# Swapping side chains on a minibinder against GrlR

The surface this minibinder covers on GrlR, a negative regulator of bacterial type III secretion, is mostly beta strand. Glycines, serines and threonines lie beside a hydrophobic patch of leucine and isoleucine, with charged side chains scattered around them.

Target sequence: MTIRNGLYHIRIEMLDAVQGGNQGVMVMRDGSMRGGDSFFFAYGSYTSADGKWKGELTNEEHSPSFDERPVWGRKVVTIGFSGTYNDETAYGEGIALAGKRSIRFKGNLRLLVPD

Starting binder, 76 residues long: MIKINDEYSLELITGEGDYGDVSAFVYLQRNENPDDDEAVAIKTFDQEDRGGLSEEEIGQRYYEASAVKVRAALAQ

Modelled complex:
């Protein structure tokens, strides 16, 4: 069983001393990720099997944030993650690089619209 | 660090997660200004993908493979 294709809600929490979080949507389709929020768009890939998944995501700014302290502190952030999933949710954690600064994070996805 | 040519070099950054997965990030950067960089390859390896290799070993393997591809793309 692999991650179900569909549109997901995604919530990200950063684990550094400087707090920040973000919510958005992500389309998961056959190993491809596409999504975004008010300020960033995201693209990447994943593999999934037996309740475990892993992947890579690039997050790029499409609009300046209203807050002068953007969530990642950089316009381009690259992300490596792994975690677990079930029929309706996925959990991921990993490392985001904003420039050469490493930020640990957690992400939670919830299926909104199945394909 | 792998020097590609007089203008560019590659840098590897790795991290290991709580499940033993390793993410490898390969950056192309300018030799005269390393802060002018761009991620050119990224991959996350789970324990099965690692095949018993340490974080350093799997990261270095990915890095060297990425360098071959970058050199080919730059014709250097």

All structures and binding effects here are predicted by computation, and none is measured. Each candidate makes one or two swaps in the parent sequence, the best binder so far, and is compared with it.

## F25->R and D46->N

Together, F25->R and D46->N are predicted to be very harmful. In the parent sequence, F25 on strand 3 rests against target T78, I79 and L97, while loop residue D46 forms a salt bridge with target K54. The candidate cannot be placed reliably. Putting a charge on a hydrophobic patch and removing an ion pair could both contribute.

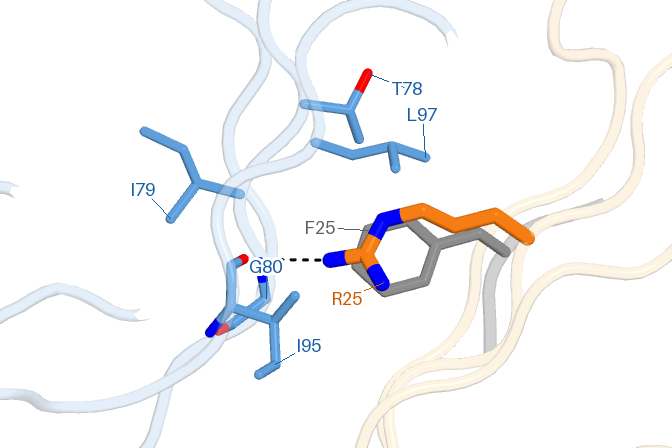
F25->R near target T78, I79 and L97, with the old side chain gray, the new one orange and target residues blue. Here and below, any dashes link polar atoms that lie close in one sampled model; the text counts only contacts that most of the models share.

## I42->H

On strand 4, I42->H is expected to reduce affinity. Isoleucine lies against target E56 and T78, but the histidine candidate has no dependable structure, so contacts cannot explain the loss.

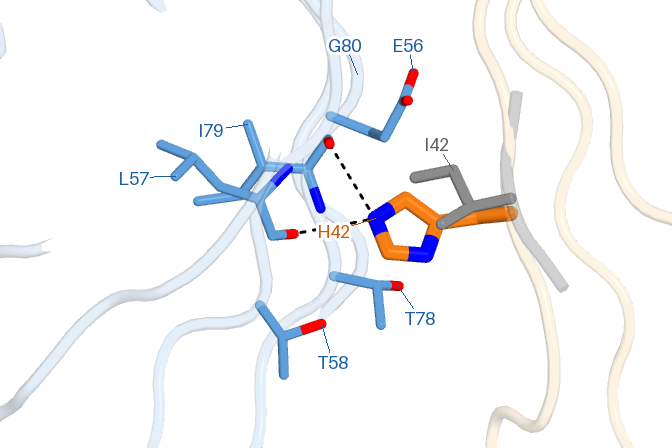
I42->H beside target E56, L57, T78 and I79.

## I42->F and K69->E

The pair I42->F and K69->E is predicted to be harmless. Phenylalanine keeps target E56 and T78 and also reaches L57 and I79, without apparent benefit. Binder position 69, on the helix, has no lasting target contact with either charge. The parent sequence stays.

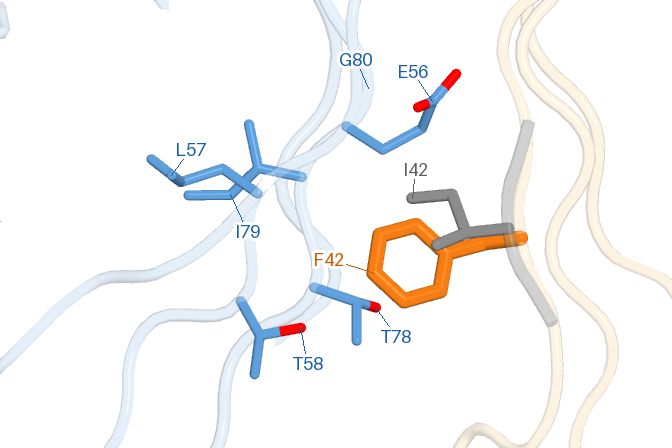
I42->F among target E56, L57, T78 and I79.

## G15->S

G15->S, on strand 2, is expected to leave affinity about unchanged. Serine settles against target I95, which glycine only grazes. Elsewhere, binder T44 gains a backbone hydrogen bond to target K54, while binder Y19 leaves target E93. The swap is not kept.

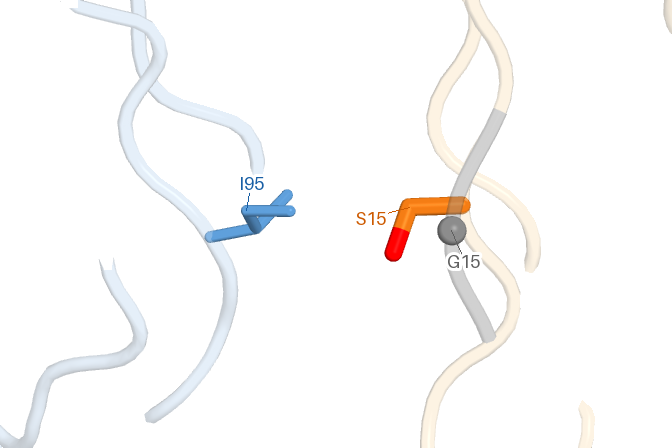
G15->S next to target I95.

## G17->T

G17->T is predicted to be helpful. This strand 2 glycine has no regular partner, whereas threonine hydrogen bonds to target S82. Nearby, binder Y19 gains contact with target S82 and T84, although binder D46 loses its salt bridge. Beta-branched residues favor strands, so threonine may also steady this segment. The candidate becomes the parent sequence.

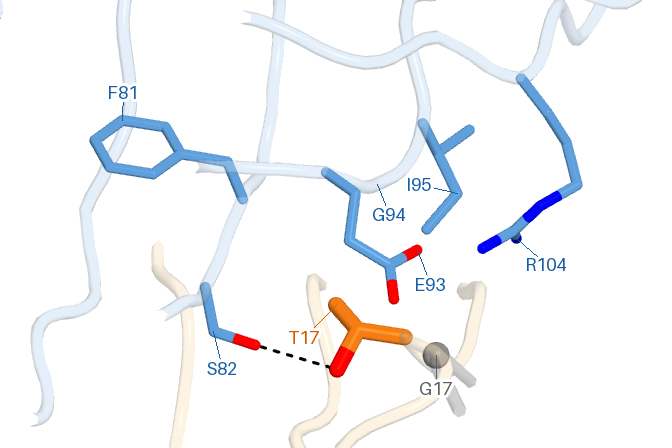
G17->T with target F81, S82, G94 and R104.

## D21->T and F45->W

Combining D21->T with F45->W is expected to reduce affinity. On strand 3, threonine keeps aspartate's hydrogen bond to target S82 but loses the packing. On strand 4, tryptophan gives up phenylalanine's faint contact with target K54. Binder T17 also loses its bond to target S82, a possible cost that cannot be assigned to either swap.

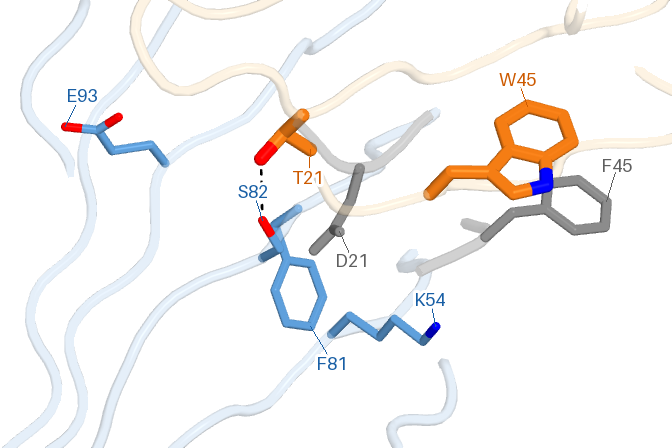
D21->T and F45->W with target K54, F81 and S82.

## I42->H with T17 present

Made in the current parent sequence, I42->H is expected to enhance affinity. Isoleucine offers only packing, against target E56, T78 and I79. Histidine stays against T78 and hydrogen bonds to the target backbone at L57 and I79, which plausibly explains the gain. The swap is carried forward.

The earlier histidine candidate differs only at binder position 17, so a swap's predicted effect can reverse with its background.

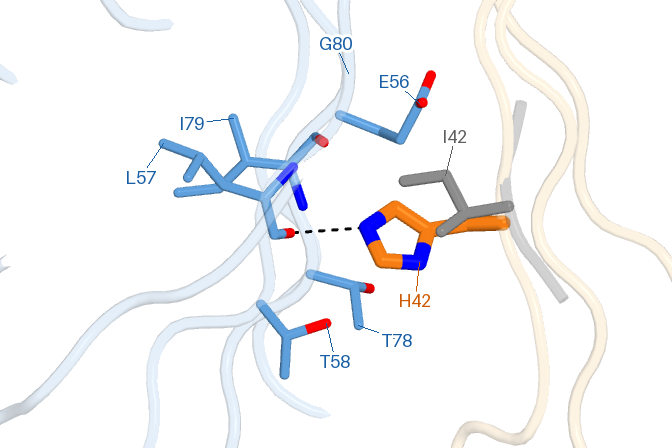
I42->H amid target L57, T78 and I79.

## D49->R

The loop swap D49->R is predicted to be severely harmful. Aspartate forms a salt bridge with target K54, and with arginine no convincing binding arrangement emerges. The likely reason is that attraction to the lysine turns into repulsion.

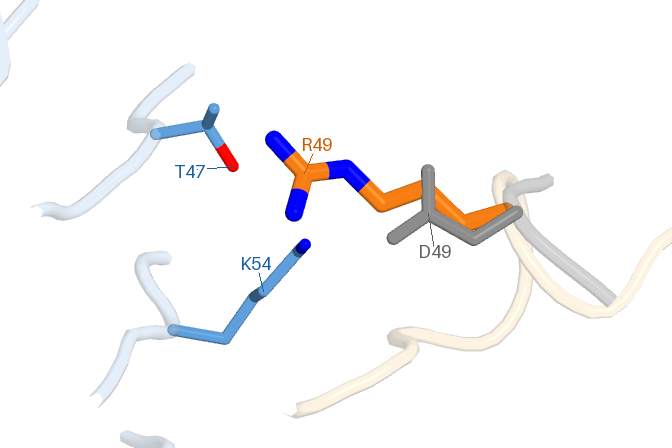
D49->R, laid onto the parent sequence's pose, near target T47 and K54.

## D18->F and Y27->Q

D18->F with Y27->Q is predicted to be helpful. On strand 2, aspartate pairs with target R104 but also sits near the negative target E93. Phenylalanine sheds both charge interactions, spreads across target S82, G83, T84, Y91 and E93, and makes a backbone hydrogen bond to S82.

On strand 3, glutamine retains tyrosine's contact with target L97 and its bond to the G99 backbone, but loses the bond to T78 and some packing. The broad phenylalanine contact is a tempting explanation, though neither swap is tested alone. Both join the parent sequence.

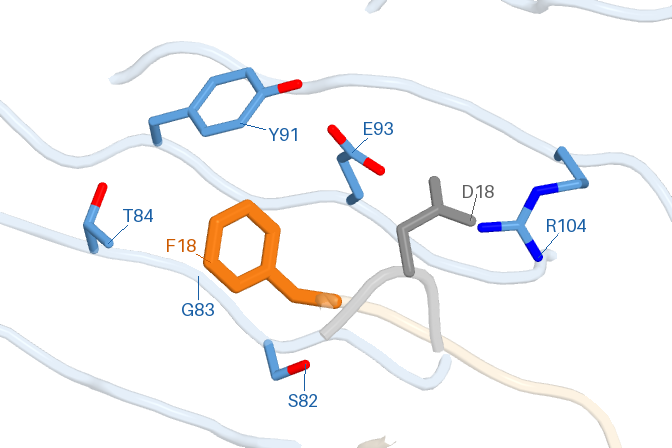
D18->F with target S82, G83, T84, Y91 and E93.

## F25->M and P34->I

F25->M plus P34->I is expected to reduce affinity sharply. The parent sequence's F25 covers target T78, I79, I95 and L97, and the backbone of loop residue P34 hydrogen bonds to target K100. The candidate's placement is uncertain. Losing the flat ring, the rigid proline or both could be responsible.

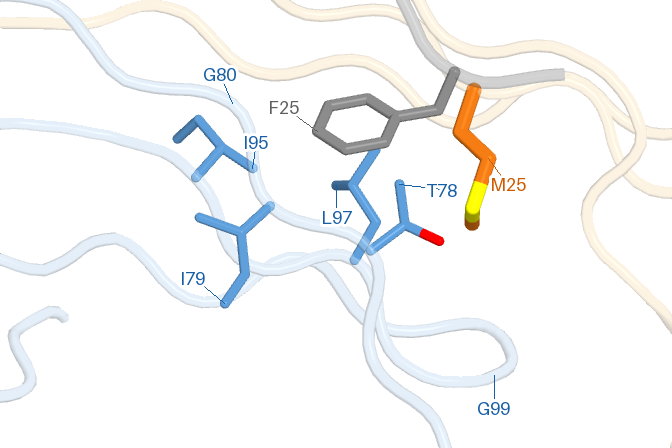
F25->M facing target T78, I79, I95 and L97.

## F18->M and D49->Y

The candidate carrying F18->M and D49->Y is expected to reduce affinity greatly. Methionine preserves most of phenylalanine's contacts, missing target T84, while tyrosine loses the salt bridge to target K54 and finds no replacement. Given the D49->R result, position 49 is the likelier cause.

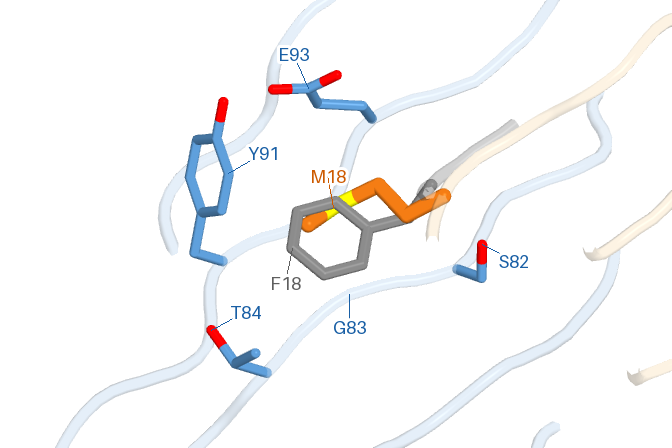
F18->M near target S82, T84 and Y91.

## H42->N

H42->N is predicted to be harmless. Asparagine packs less widely and drops the hydrogen bond to target L57, but keeps the one to the target I79 backbone. That bond may be enough for a compact polar residue here. The parent sequence retains histidine.

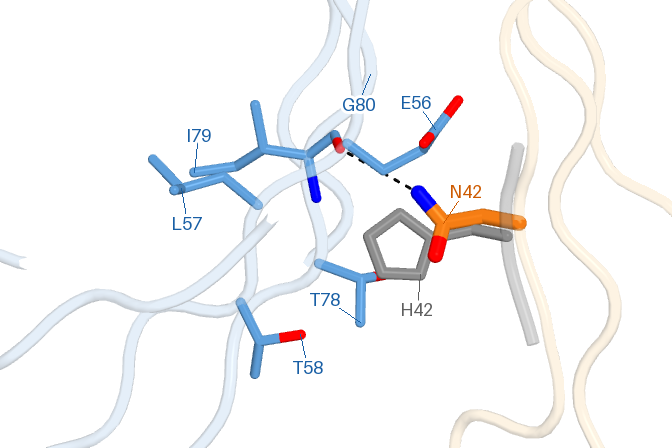
H42->N beside target E56, L57 and I79.

## D46->E

D46->E is predicted to be harmful. Both acids lie against target K54, but with the longer glutamate, binder D49 loses its salt bridge to that lysine. A new bridge from binder D21 to target K52 apparently does not compensate. Even a swap that preserves charge can disturb a neighbor.

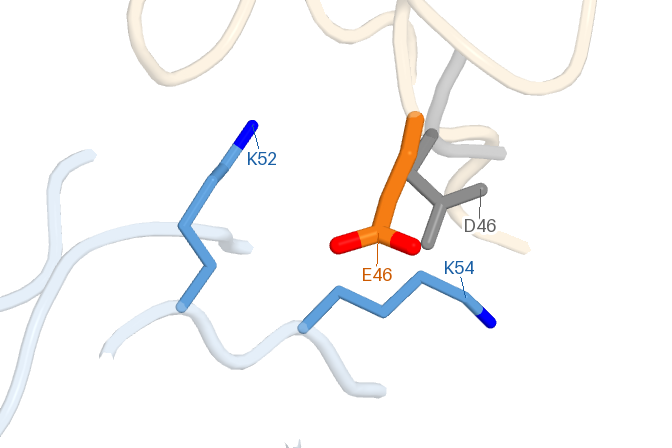
D46->E with target K52 and K54.

## D21->A

D21->A is expected to leave affinity much the same. Alanine loses the hydrogen bond to target S82 and scarcely reaches it, while binder T17 and S23 pick up contacts with target I95 and G80, respectively. The bond seems dispensable, but the swap is not adopted.

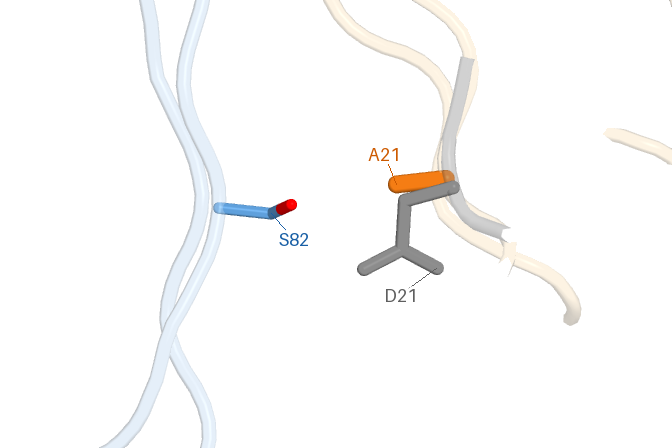
D21->A next to target S82.

## T17->I and F18->R

Jointly, T17->I and F18->R are predicted to be harmless. Isoleucine loses threonine's hydrogen bonds but nestles against target F81, S82, G94 and I95. Arginine covers only S82 and G83 of phenylalanine's target patch. Added packing at one position may offset losses at the other. The parent sequence stands.

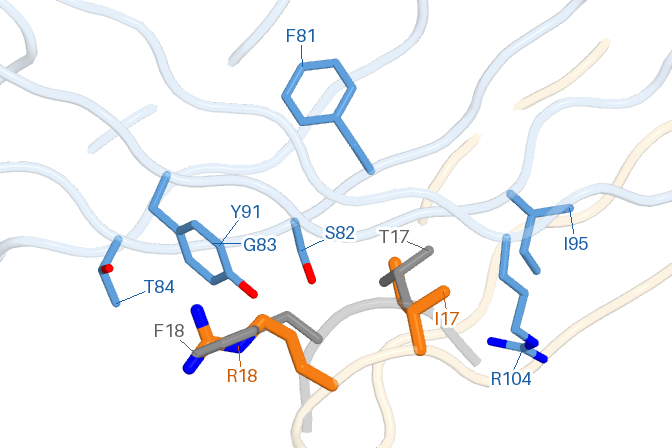
T17->I and F18->R with target F81, S82, G83 and I95.

## E16->W and T44->F

E16->W with T44->F is predicted to be highly harmful. Binder E16, on strand 2, bonds through its backbone to target R104. Binder T44, on strand 4, hydrogen bonds to target K54, G55, E56 and F81. No trustworthy complex emerges for the candidate. A ring may not fit threonine's close polar setting, though tryptophan could also contribute.

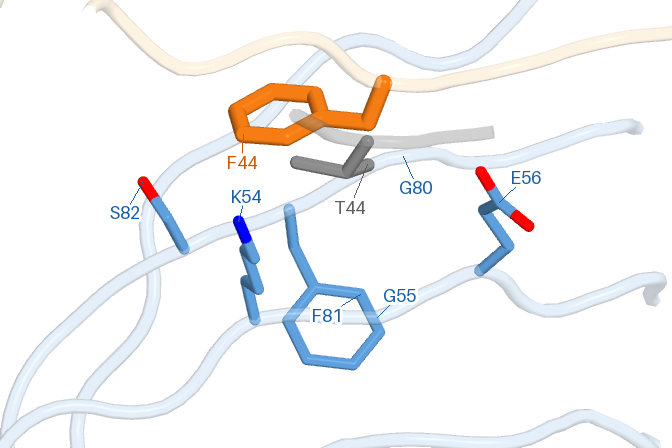
T44->F among target K54, G55, E56 and F81.

## H42->Y

H42->Y is expected to reduce affinity. Tyrosine hydrogen bonds to target T58 instead of the L57 and I79 backbone, and binder T44 loses its hold on target K54. The longer side chain probably puts its polar group beyond histidine's backbone partners. Histidine stays.

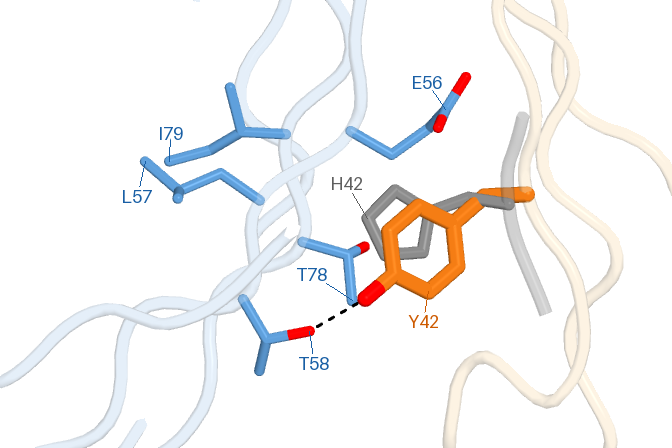
H42->Y near target L57, T58 and I79.

## The resulting binder

The best candidate carries G17->T, D18->F, Y27->Q and I42->H, which together are expected to enhance affinity greatly over the start.

Final sequence: MIKINDEYSLELITGETFYGDVSAFVQLQRNENPDDDEAVAHKTFDQEDRGGLSEEEIGQRYYEASAVKVRAALAQ

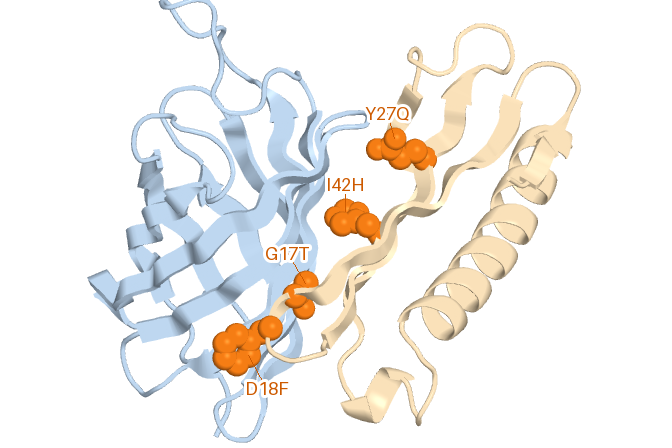
The whole final complex, with the target pale blue, the binder pale orange and side chains that differ from the start as orange spheres.

## What GrlR wants from a binder

The predictions favor keeping binder F25 over the hydrophobic patch of target I79, I95 and L97, and a small polar T44 against the target backbone, though the evidence for both comes from paired swaps. Near target K54, they favor aspartates at binder positions 49 and 46.

Binder position 17 does better with threonine than glycine. With T17 present, position 42 prefers histidine or asparagine, which can hydrogen bond to the target backbone. F18 and Q27 are favored as a pair, although I17 with R18 does about as well as T17 with F18. Binder position 15 tolerates serine, and position 21 tolerates alanine.

The predictions argue against a positive charge at binder position 49, a longer acid at 46 and tyrosine in place of H42. Less certainly, they also disfavor removing the ring at 25 or adding bulk at 44.